# Substitutions in a minibinder against DarP

The binder covers a largely helical surface of DarP, the dual-action ribosomal maturation protein from Oceanospirillaceae. This surface includes an arginine-rich helix near the C-terminus, a patch of aromatic and polar side chains, and helix ends and loops nearer the N-terminus. The binder has 67 residues in three helices.

Target sequence: MTDQIQEDYEEFEEGPSKSQIKREMKALQEMGAKLLTLNADQVKQLPLSDEMLAAIDESRRIRSHEAQRRHLQYIGKVMRREDTEAIAERIALFDTTSEAYNRQFHMLEHWRDRLIAEGDDVLNALVEEKPETDRQMMRQLIRTAQKELKNEKPPAAARKIFRSLREIFGL

Starting binder: MATRADYERAEGVLSYLREQLKKGGDPEKLYEILDKAKAAIPPEVRDQYTPEFLEVDDLIYALEKAQ

The predicted pose of the binder on its target:
């Protein structure tokens, strides 16, 4: 008579729902797609299996959109066997570092463009913020860059202004 | 919209310029190739290669100073 008591105590284990499985599979495919946008140095920093590295390399040789879609599905399948938490953590670090670095880079481009467009007023602001700025050299470069722009010449002086800004800001 | 071809273009021009730098090409022409390639690449792709583009720019500068 004890067998009936055990049947009454069957507990329901919560497994992932169909919606959870779909979301997890989509996330793996999205992470795989992100891997395909990384450059070679970034890929080297990820804890990827040899199979995933080969799949990424193969993706660079695929030309048709249909084959690309099938290959992304394959990459998503391979991703299930990868350390996805470690990969996601490292990718997030790349994105944060890349955004911060590019923000600084674009700030320097803005300084360069303002120096060329507005001249001495912006140069005075730069020297006030960065007293180590070589004012005389920078003024000469600004004048040359303005001439190059007016005469539709290659922007050699603008490039030198940007290089000087990188040195001043330590970038 | 960024495509795989845009990533291939970024990788290709970097490889090409590095190869030309080994040969000691004309810095003005190398700068022109670099600038035109960067302008043709979507910003989201270009931003992923900022360190590489800057490294090549610095190498062209070093080549220019050596001449």
């Amino acid at each position: 008579m004890t067998d009936q008591i055990q049947e009454d105590y069957e507990e329901f284990e919560e497994g992932p729902s169909k919606s959870q499985i779909k979301r997890e599979m989509k996330a793996l495919q999205e992470m795989g797609a992100k891997l395909l946008t990384l450059n070679a140095d970034q890929v080297k920093q990820l804890p990827l299996s040899d199979e995933m590295l080969a799949a990424i390399d193969e993706s660079r040789r695929i030309r048709s959109h249909e084959a690309q879609r099938r290959h992304l599905q394959y990459i998503g399948k391979v991703m299930r066997r990868e350390d996805t938490e470690a990969i996601a953590e490292r990718i997030a670090l790349f994105d944060t570092t890349s955004e911060a670095y590019n923000r600084q880079f674009h700030m320097l481009e803005h300084w360069r463009d303002r120096l060329i467009a507005e001249g001495d007023d912006v140069l005075n602001a730069l020297v006030e913020e960065k007293p180590e700025t070589d004012r005389q050299m920078m003024r000469q470069l600004i004048r040359t860059a303005q001439k190059e722009l007016k005469n539709e010449k290659p922007p050699a002086a603008a490039r030198k202004i940007f290089r000087s800004l990188r040195e001043i800001f330590g970038l | 919209m960024a495509t795989r071809a845009d990533y291939e273009r970024a990788e290709g021009v970097l490889s090409y310029l590095r190869e030309q730098l080994k040969k000691g090409g004309d810095p003005e022409k190398l700068y022109e190739i670099l600038d035109k390639a960067k302008a043709a690449i979507p910003p989201e792709v270009r931003d992923q290669y900022t360190p590489e583009f800057l490294e090549v720019d610095d190498l062209i500068y070093a080549l220019e100073k050596a001449q």

All structures and outcomes here are computed, and none has been tested experimentally. Each trial modifies the template, the best design so far, and is compared with it. The template changes only where stated.

## Trial 1: R4L/D58N

Binder Arg4, on helix 1, lies near the like-charged target Arg63. Binder Asp58, on helix 3, forms salt bridges with target Arg163 and Arg166. Predicted binding is greatly diminished by R4L/D58N. The variant has no reliable placement on the target. Neutralizing Asp58 is a plausible cause, but the substitutions are not tested separately.

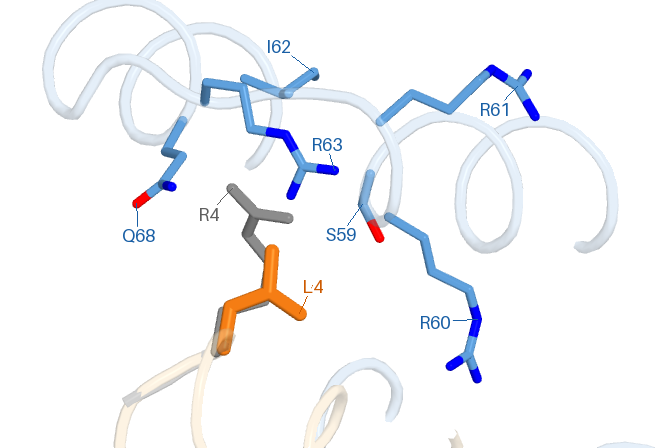
R4L overlaid on the template's pose near target Arg63 and Gln68, with the old side chain gray, the new one orange and target residues blue. Only one of the repeated predictions is pictured each time, with dashes for its possible hydrogen bonds; the text follows the consensus of the predictions, so the two can differ.

## Trial 2: D47E/D58V

On helix 3, binder Asp47 rests against target Asn102 and makes a backbone hydrogen bond with it, while Asp58 pairs with target Arg163 and Arg166. D47E/D58V sharply weakens predicted binding. Again no dependable complex emerges. Both trials remove the charge at position 58, which suggests it matters, though the longer Glu47 may contribute.

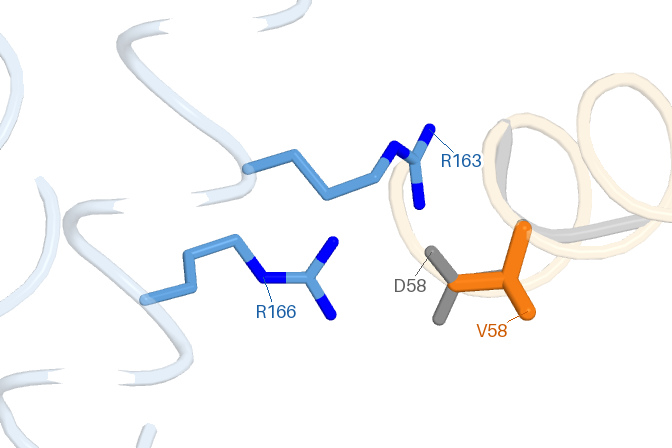
D58V overlaid on the template's pose beside target Arg163 and Arg166.

## Trial 3: Y31R

Binder Tyr31, on helix 2, packs against target Arg159. The model suggests that Y31R leaves affinity far lower than before. Arg31 still touches Arg159, but now sets one positive charge against another, and binder Asp57 loses its salt bridge to that arginine. These costs apparently outweigh new hydrogen bonds from binder Gln48 to target Thr37 and Gln42.

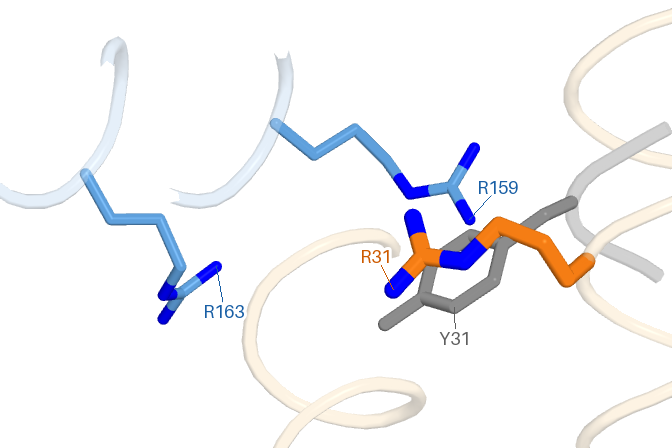
Y31R beside target Arg159 and Arg163.

## Trial 4: T50E

Binder Thr50, on helix 3, sits against target Tyr101 and Phe105 and hydrogen-bonds to Asn102. Introducing T50E greatly lowers predicted affinity. The model cannot place this variant with confidence. A longer, charged side chain may be hard to accommodate against the aromatic rings.

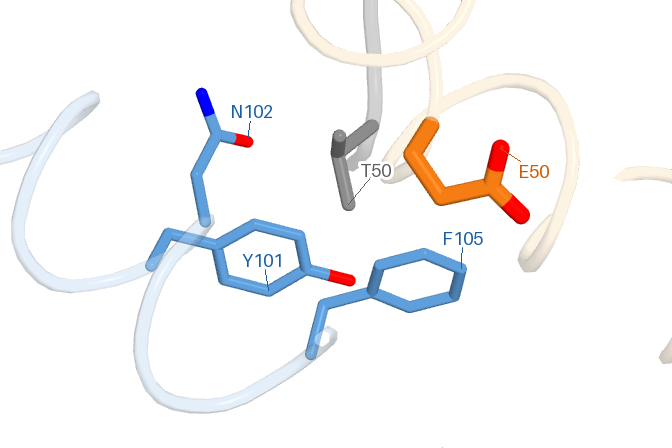
T50E at target Tyr101, Asn102 and Phe105.

## Trial 5: E28D

Binder Glu28, on helix 2, only grazes target Pro154. Against the template, E28D likely ties on predicted binding. The shorter Asp28 makes no lasting contact, suggesting that this peripheral touch contributes little.

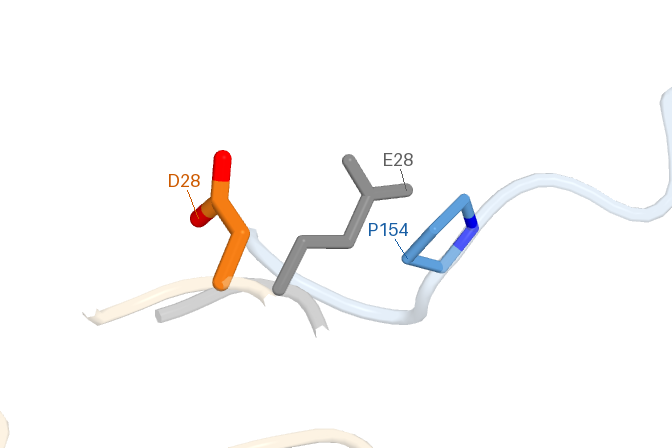
E28D near target Pro154.

## Trial 6: E8R/Y61E

Binder Glu8, on helix 1, has no persistent target contact, while Tyr61, on helix 3, lies against target Arg163. Predicted binding is enhanced by E8R/Y61E, and the variant becomes the template.

Arg8 hydrogen-bonds to the backbone of target Arg60, despite the nearby positive Arg63. Glu61 keeps the packing on Arg163 and adds a salt bridge, while binder Asp58 loses its own bridge to that residue. Binder Tyr31 and Asp57 gain hydrogen bonds with Arg163, and binder Arg4 settles against target Gln68. Better pairing around Arg163 could explain the gain, but neither substitution is isolated.

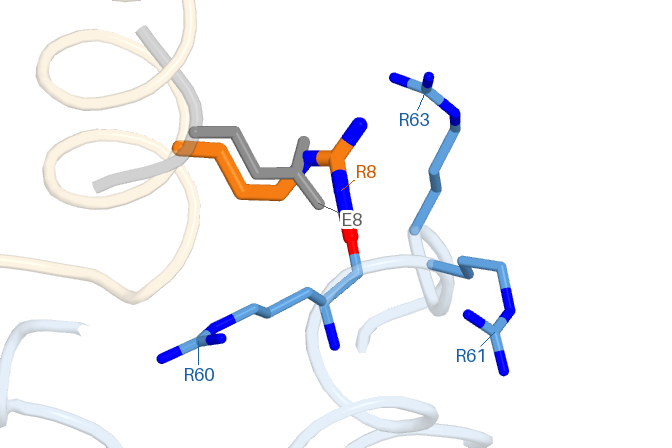
E8R near target Arg60, Arg61 and Arg63.

## Trial 7: E61K

Binder Glu61 packs against target Arg163 and pairs with its charge. E61K severely weakens predicted binding. No convincing binding mode remains, probably because lysine turns an attraction into a repulsion.

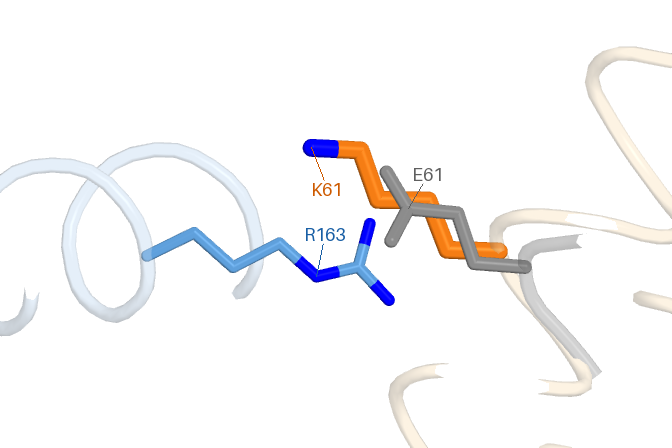
E61K beside target Arg163.

## Trial 8: Y31D/E61N

Binder Tyr31 rests on target Arg159 and hydrogen-bonds to Arg163, the salt-bridge partner of binder Glu61. The model suggests that Y31D/E61N leaves affinity much lower than before. The variant's position on the target is uncertain. An acid at position 31 apparently cannot make up for losing the ring and the Glu61 charge together.

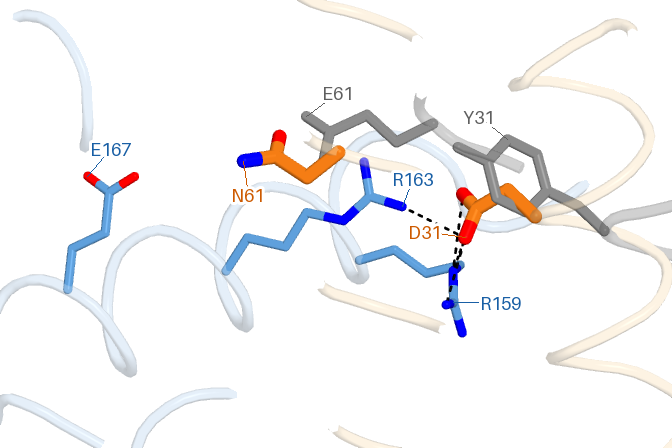
Y31D/E61N near target Arg159, Arg163 and Glu167.

## Trial 9: E11D

Binder Glu11, on helix 1, brushes target Leu38 and Asn39. Introducing E11D keeps predicted affinity about the same. Asp11 has no stable contact, and binder Arg4 and Arg8 move away from target Gln68 and Arg63, respectively. Neither acid at position 11 seems to contribute much.

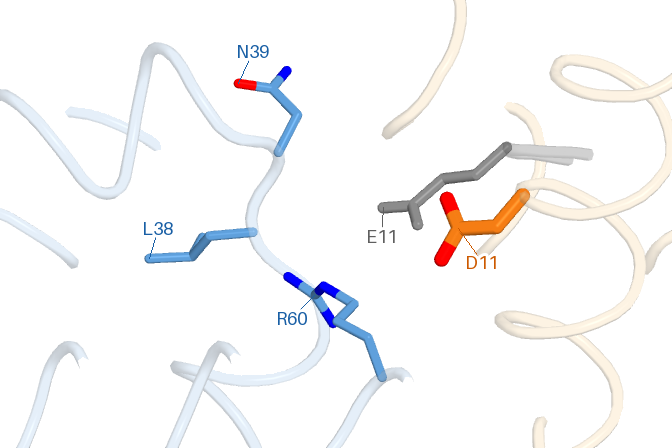
E11D near target Leu38, Asn39 and Arg60.

## Trial 10: D57R

Binder Asp57, on helix 3, bridges target Arg159 and Arg163 and also makes a backbone hydrogen bond with the latter. Against the template, D57R likely loses heavily on predicted binding. The model finds no trustworthy arrangement, as might be expected when a positive charge replaces an acid between arginines.

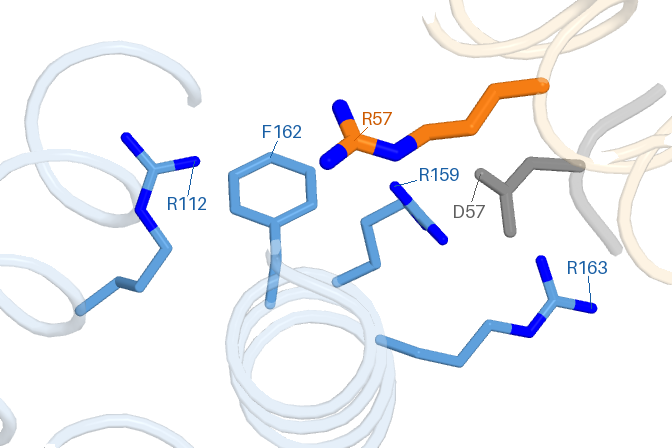
D57R among target Arg112, Arg159, Phe162 and Arg163.

## Trial 11: R8E/T50S

Binder Arg8 hydrogen-bonds to the backbone of target Arg60, close to Arg63. Binder Thr50 contacts target Tyr101, Asn102 and Phe105. Predicted binding is essentially unaffected by R8E/T50S.

Both new residues touch the target only lightly, and binder Asp47 loses its backbone hydrogen bond with target Asn102. In possible compensation, binder Gln48 bonds to the backbone of target Thr37, and binder Leu54 gains packing on target Phe162 and Arg166. Arg8 appears dispensable in this combination.

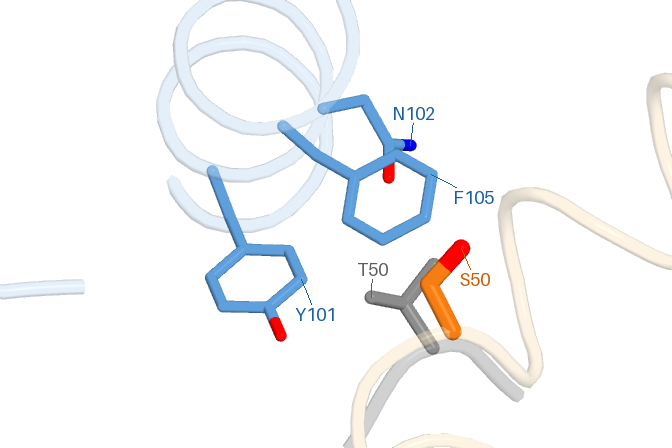
T50S at target Tyr101, Asn102 and Phe105.

## Trial 12: T50N

Binder Thr50 hydrogen-bonds to target Asn102 and packs against Tyr101 and Phe105. T50N improves predicted binding and is carried forward. Asn50 retains the Asn102 bond and the Phe105 packing, and binder Gln48 and Leu54 gain the same contacts as in trial 11. A compact, neutral amide may let helix 3 settle while keeping a grip that serine loosens.

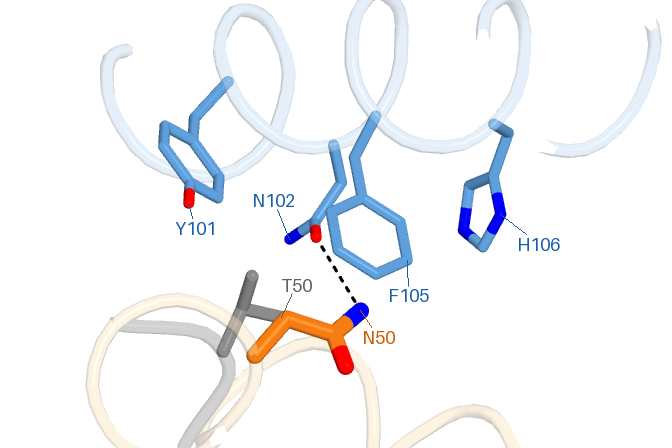
T50N among target Tyr101, Asn102, Phe105 and His106.

## Trial 13: R8A/D57R

In the current template, binder Arg8 only skims target Arg60, Ile62 and Gln68, while binder Asp57 still bridges target Arg159 and Arg163. The model suggests that R8A/D57R leaves affinity far lower than before.

Ala8 makes no regular contact, and Arg57 faces the like-charged Arg159. Binder Glu28 picks up a salt bridge to Arg159, but binder Tyr31 loses its bond to Arg163 and binder Tyr49 leaves target Asn39. D57R is the likelier cause, given its effect alone in trial 10.

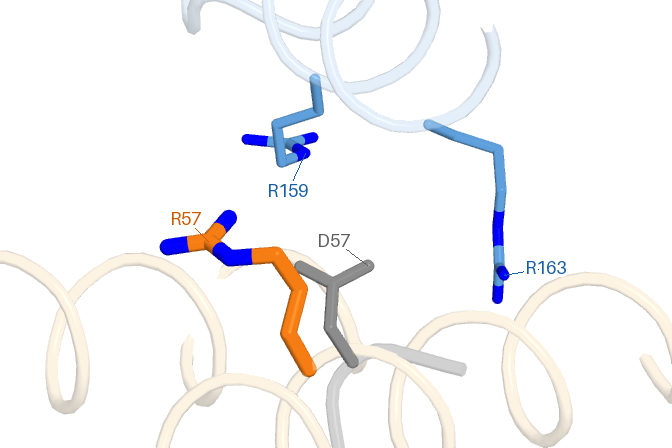
D57R beside target Arg159 and Arg163.

## Trial 14: N50G

Binder Asn50 hydrogen-bonds to target Asn102 and leans on Phe105. Introducing N50G lowers predicted affinity. Gly50 merely grazes target Tyr101, binder Asp47 loses its backbone bond with Asn102, and binder Leu54 comes off target Phe162. Glycine offers no side chain to hold this patch and may also loosen the helix.

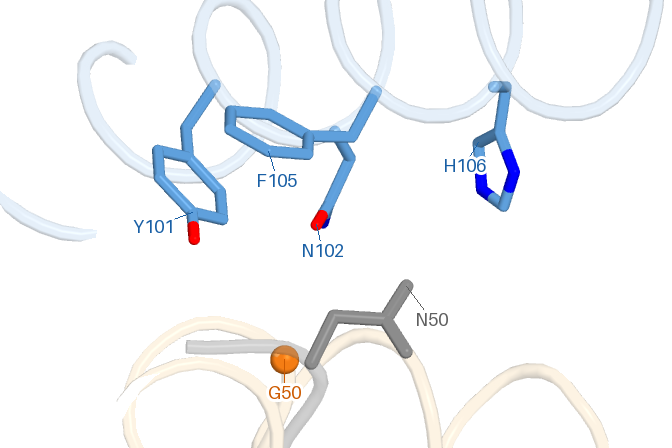
N50G among target Tyr101, Asn102, Phe105 and His106.

## Trial 15: D35N/L54I

Binder Asp35, on helix 2, forms a salt bridge with target Arg159. Binder Leu54, on helix 3, nestles against target Phe105, Phe162 and Arg166. Against the template, D35N/L54I likely loses by a wide margin on predicted binding.

Asn35 holds no lasting contact, Ile54 keeps only Phe105, and binder Tyr49 and Glu52 let go of target Asn39. The missing charge, isoleucine's branching near the backbone, or both could be responsible.

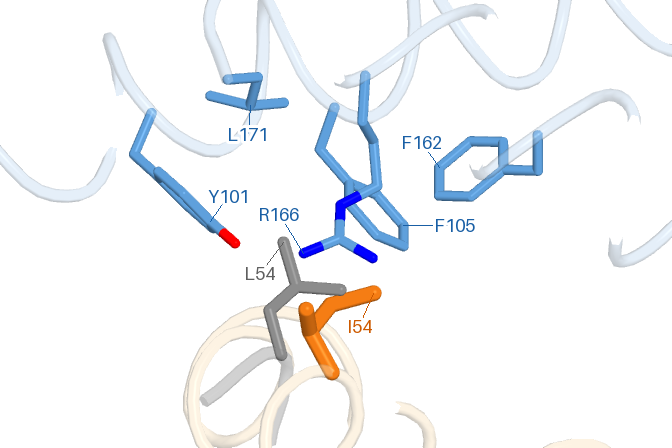
L54I near target Phe105, Phe162 and Arg166.

## Trial 16: Q48M

Binder Gln48, on helix 3, hydrogen-bonds to the backbone of target Thr37. Predicted binding is about unchanged by Q48M. Met48 makes only glancing contact with target Thr37 and Gln42, so the hydrogen bond seems to be worth little on balance.

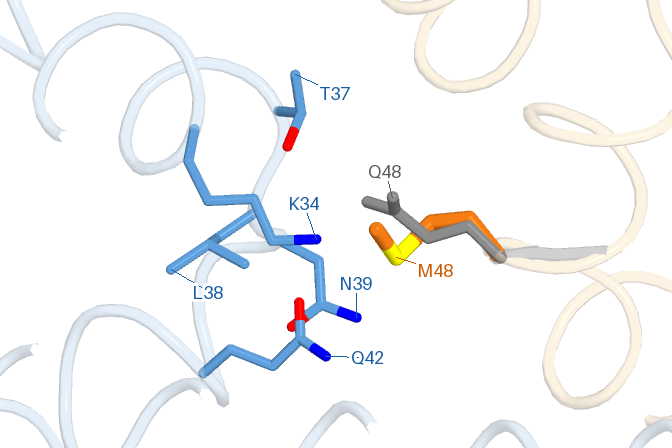
Q48M near target Thr37 and Gln42.

## Trial 17: E61R

Binder Glu61 lies along target Arg163 in a salt bridge. E61R weakens predicted binding. Arg61 preserves the packing but brings a like charge, the probable cost. The retained packing may be why the drop is smaller than with lysine, although the templates differ.

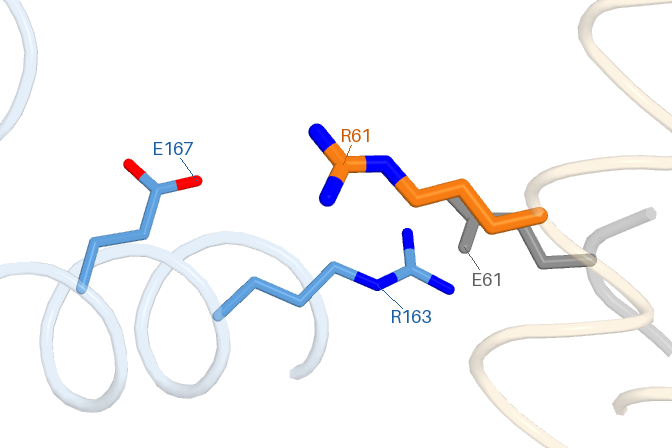
E61R near target Arg163 and Glu167.

## Trial 18: E11Q

Binder Glu11 lightly touches target Leu38, Asn39 and Ala40. The model suggests that E11Q leaves affinity higher than before, and this variant becomes the template.

Gln11 hydrogen-bonds to the backbone of target Leu36 and packs against Arg60. Unlike either acid, an amide can donate a hydrogen bond to a backbone carbonyl, which probably explains the gain. Binder Arg8 also bonds to the target backbone at Ser59, and binder Tyr49 does so at Thr37 and Leu38. Meanwhile, binder Asp47 loses its backbone bond with target Asn102. Binder Glu52 loses its bond to target Asn39 but escapes the like-charged Asp41.

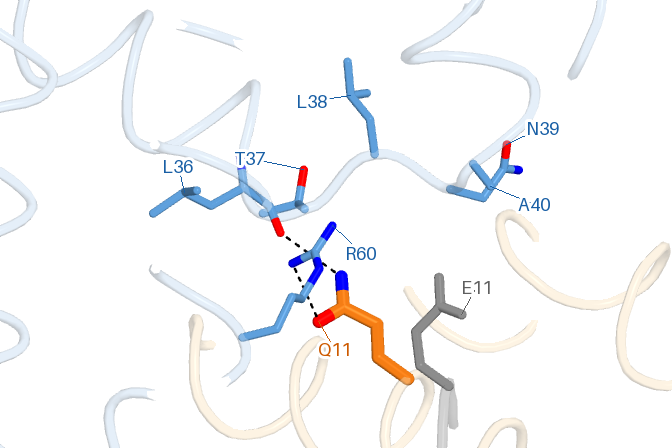
E11Q near target Leu36, Thr37 and Arg60.

## Trial 19: Y31T

Binder Tyr31 packs against target Arg159 and hydrogen-bonds to Arg163. Introducing Y31T lowers predicted affinity. Thr31 still touches Arg159 but seems too short to reach Arg163. Binder Asp57 also loses its backbone bond with Arg163, and a restored salt bridge from binder Asp58 apparently does not compensate.

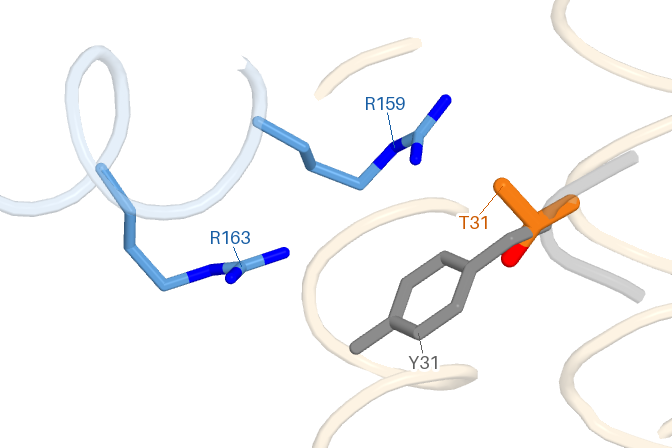
Y31T beside target Arg159 and Arg163.

## The final design

The best design is the trial 18 variant, carrying E8R/E11Q/T50N/Y61E. It is predicted to bind far better than the starting binder, with a confidently modelled interface.

Final binder: MATRADYRRAQGVLSYLREQLKKGGDPEKLYEILDKAKAAIPPEVRDQYNPEFLEVDDLIEALEKAQ

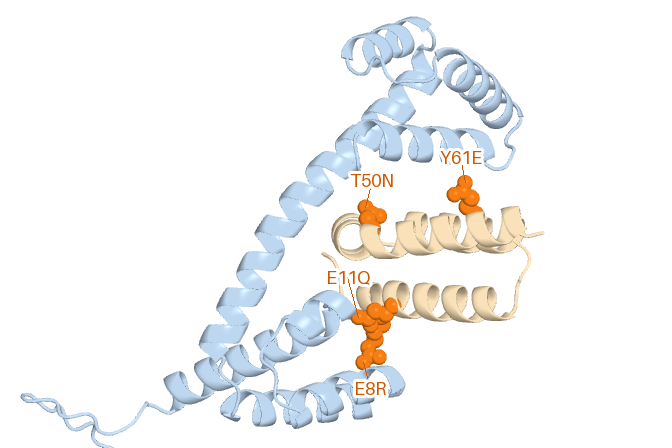
The final complex, with the target pale blue, the binder pale orange and side chains that differ from the start as orange spheres.

## What DarP wants from a binder

The predictions favor acids facing target Arg159, Arg163 and Arg166, supplied by binder Asp35, Asp57, Asp58 and Glu61. The evidence is most direct at positions 57 and 61, since 35 and 58 change only in combinations. Alongside them, binder position 31 favors tyrosine, which spans Arg159 and Arg163.

At the aromatic patch, the models favor a compact, neutral, polar residue at binder position 50, with asparagine the best tried. In the final complex it packs on target Phe105, though its Asn102 hydrogen bond is no longer evident. Binder Leu54 supplies hydrophobic packing against target Phe105 and Phe162 and is best retained.

Toward the target's N-terminus, the predictions favor a hydrogen-bond donor at binder position 11, where glutamine reaches the target backbone. Binder Arg8 and Tyr49 also bond to that backbone, although position 8 appears more forgiving. Positions 28 and 48 tolerate the substitutions tried.

The models argue against positive charges at binder positions 31, 57 and 61, shortening Tyr31, and placing glutamate or glycine at position 50.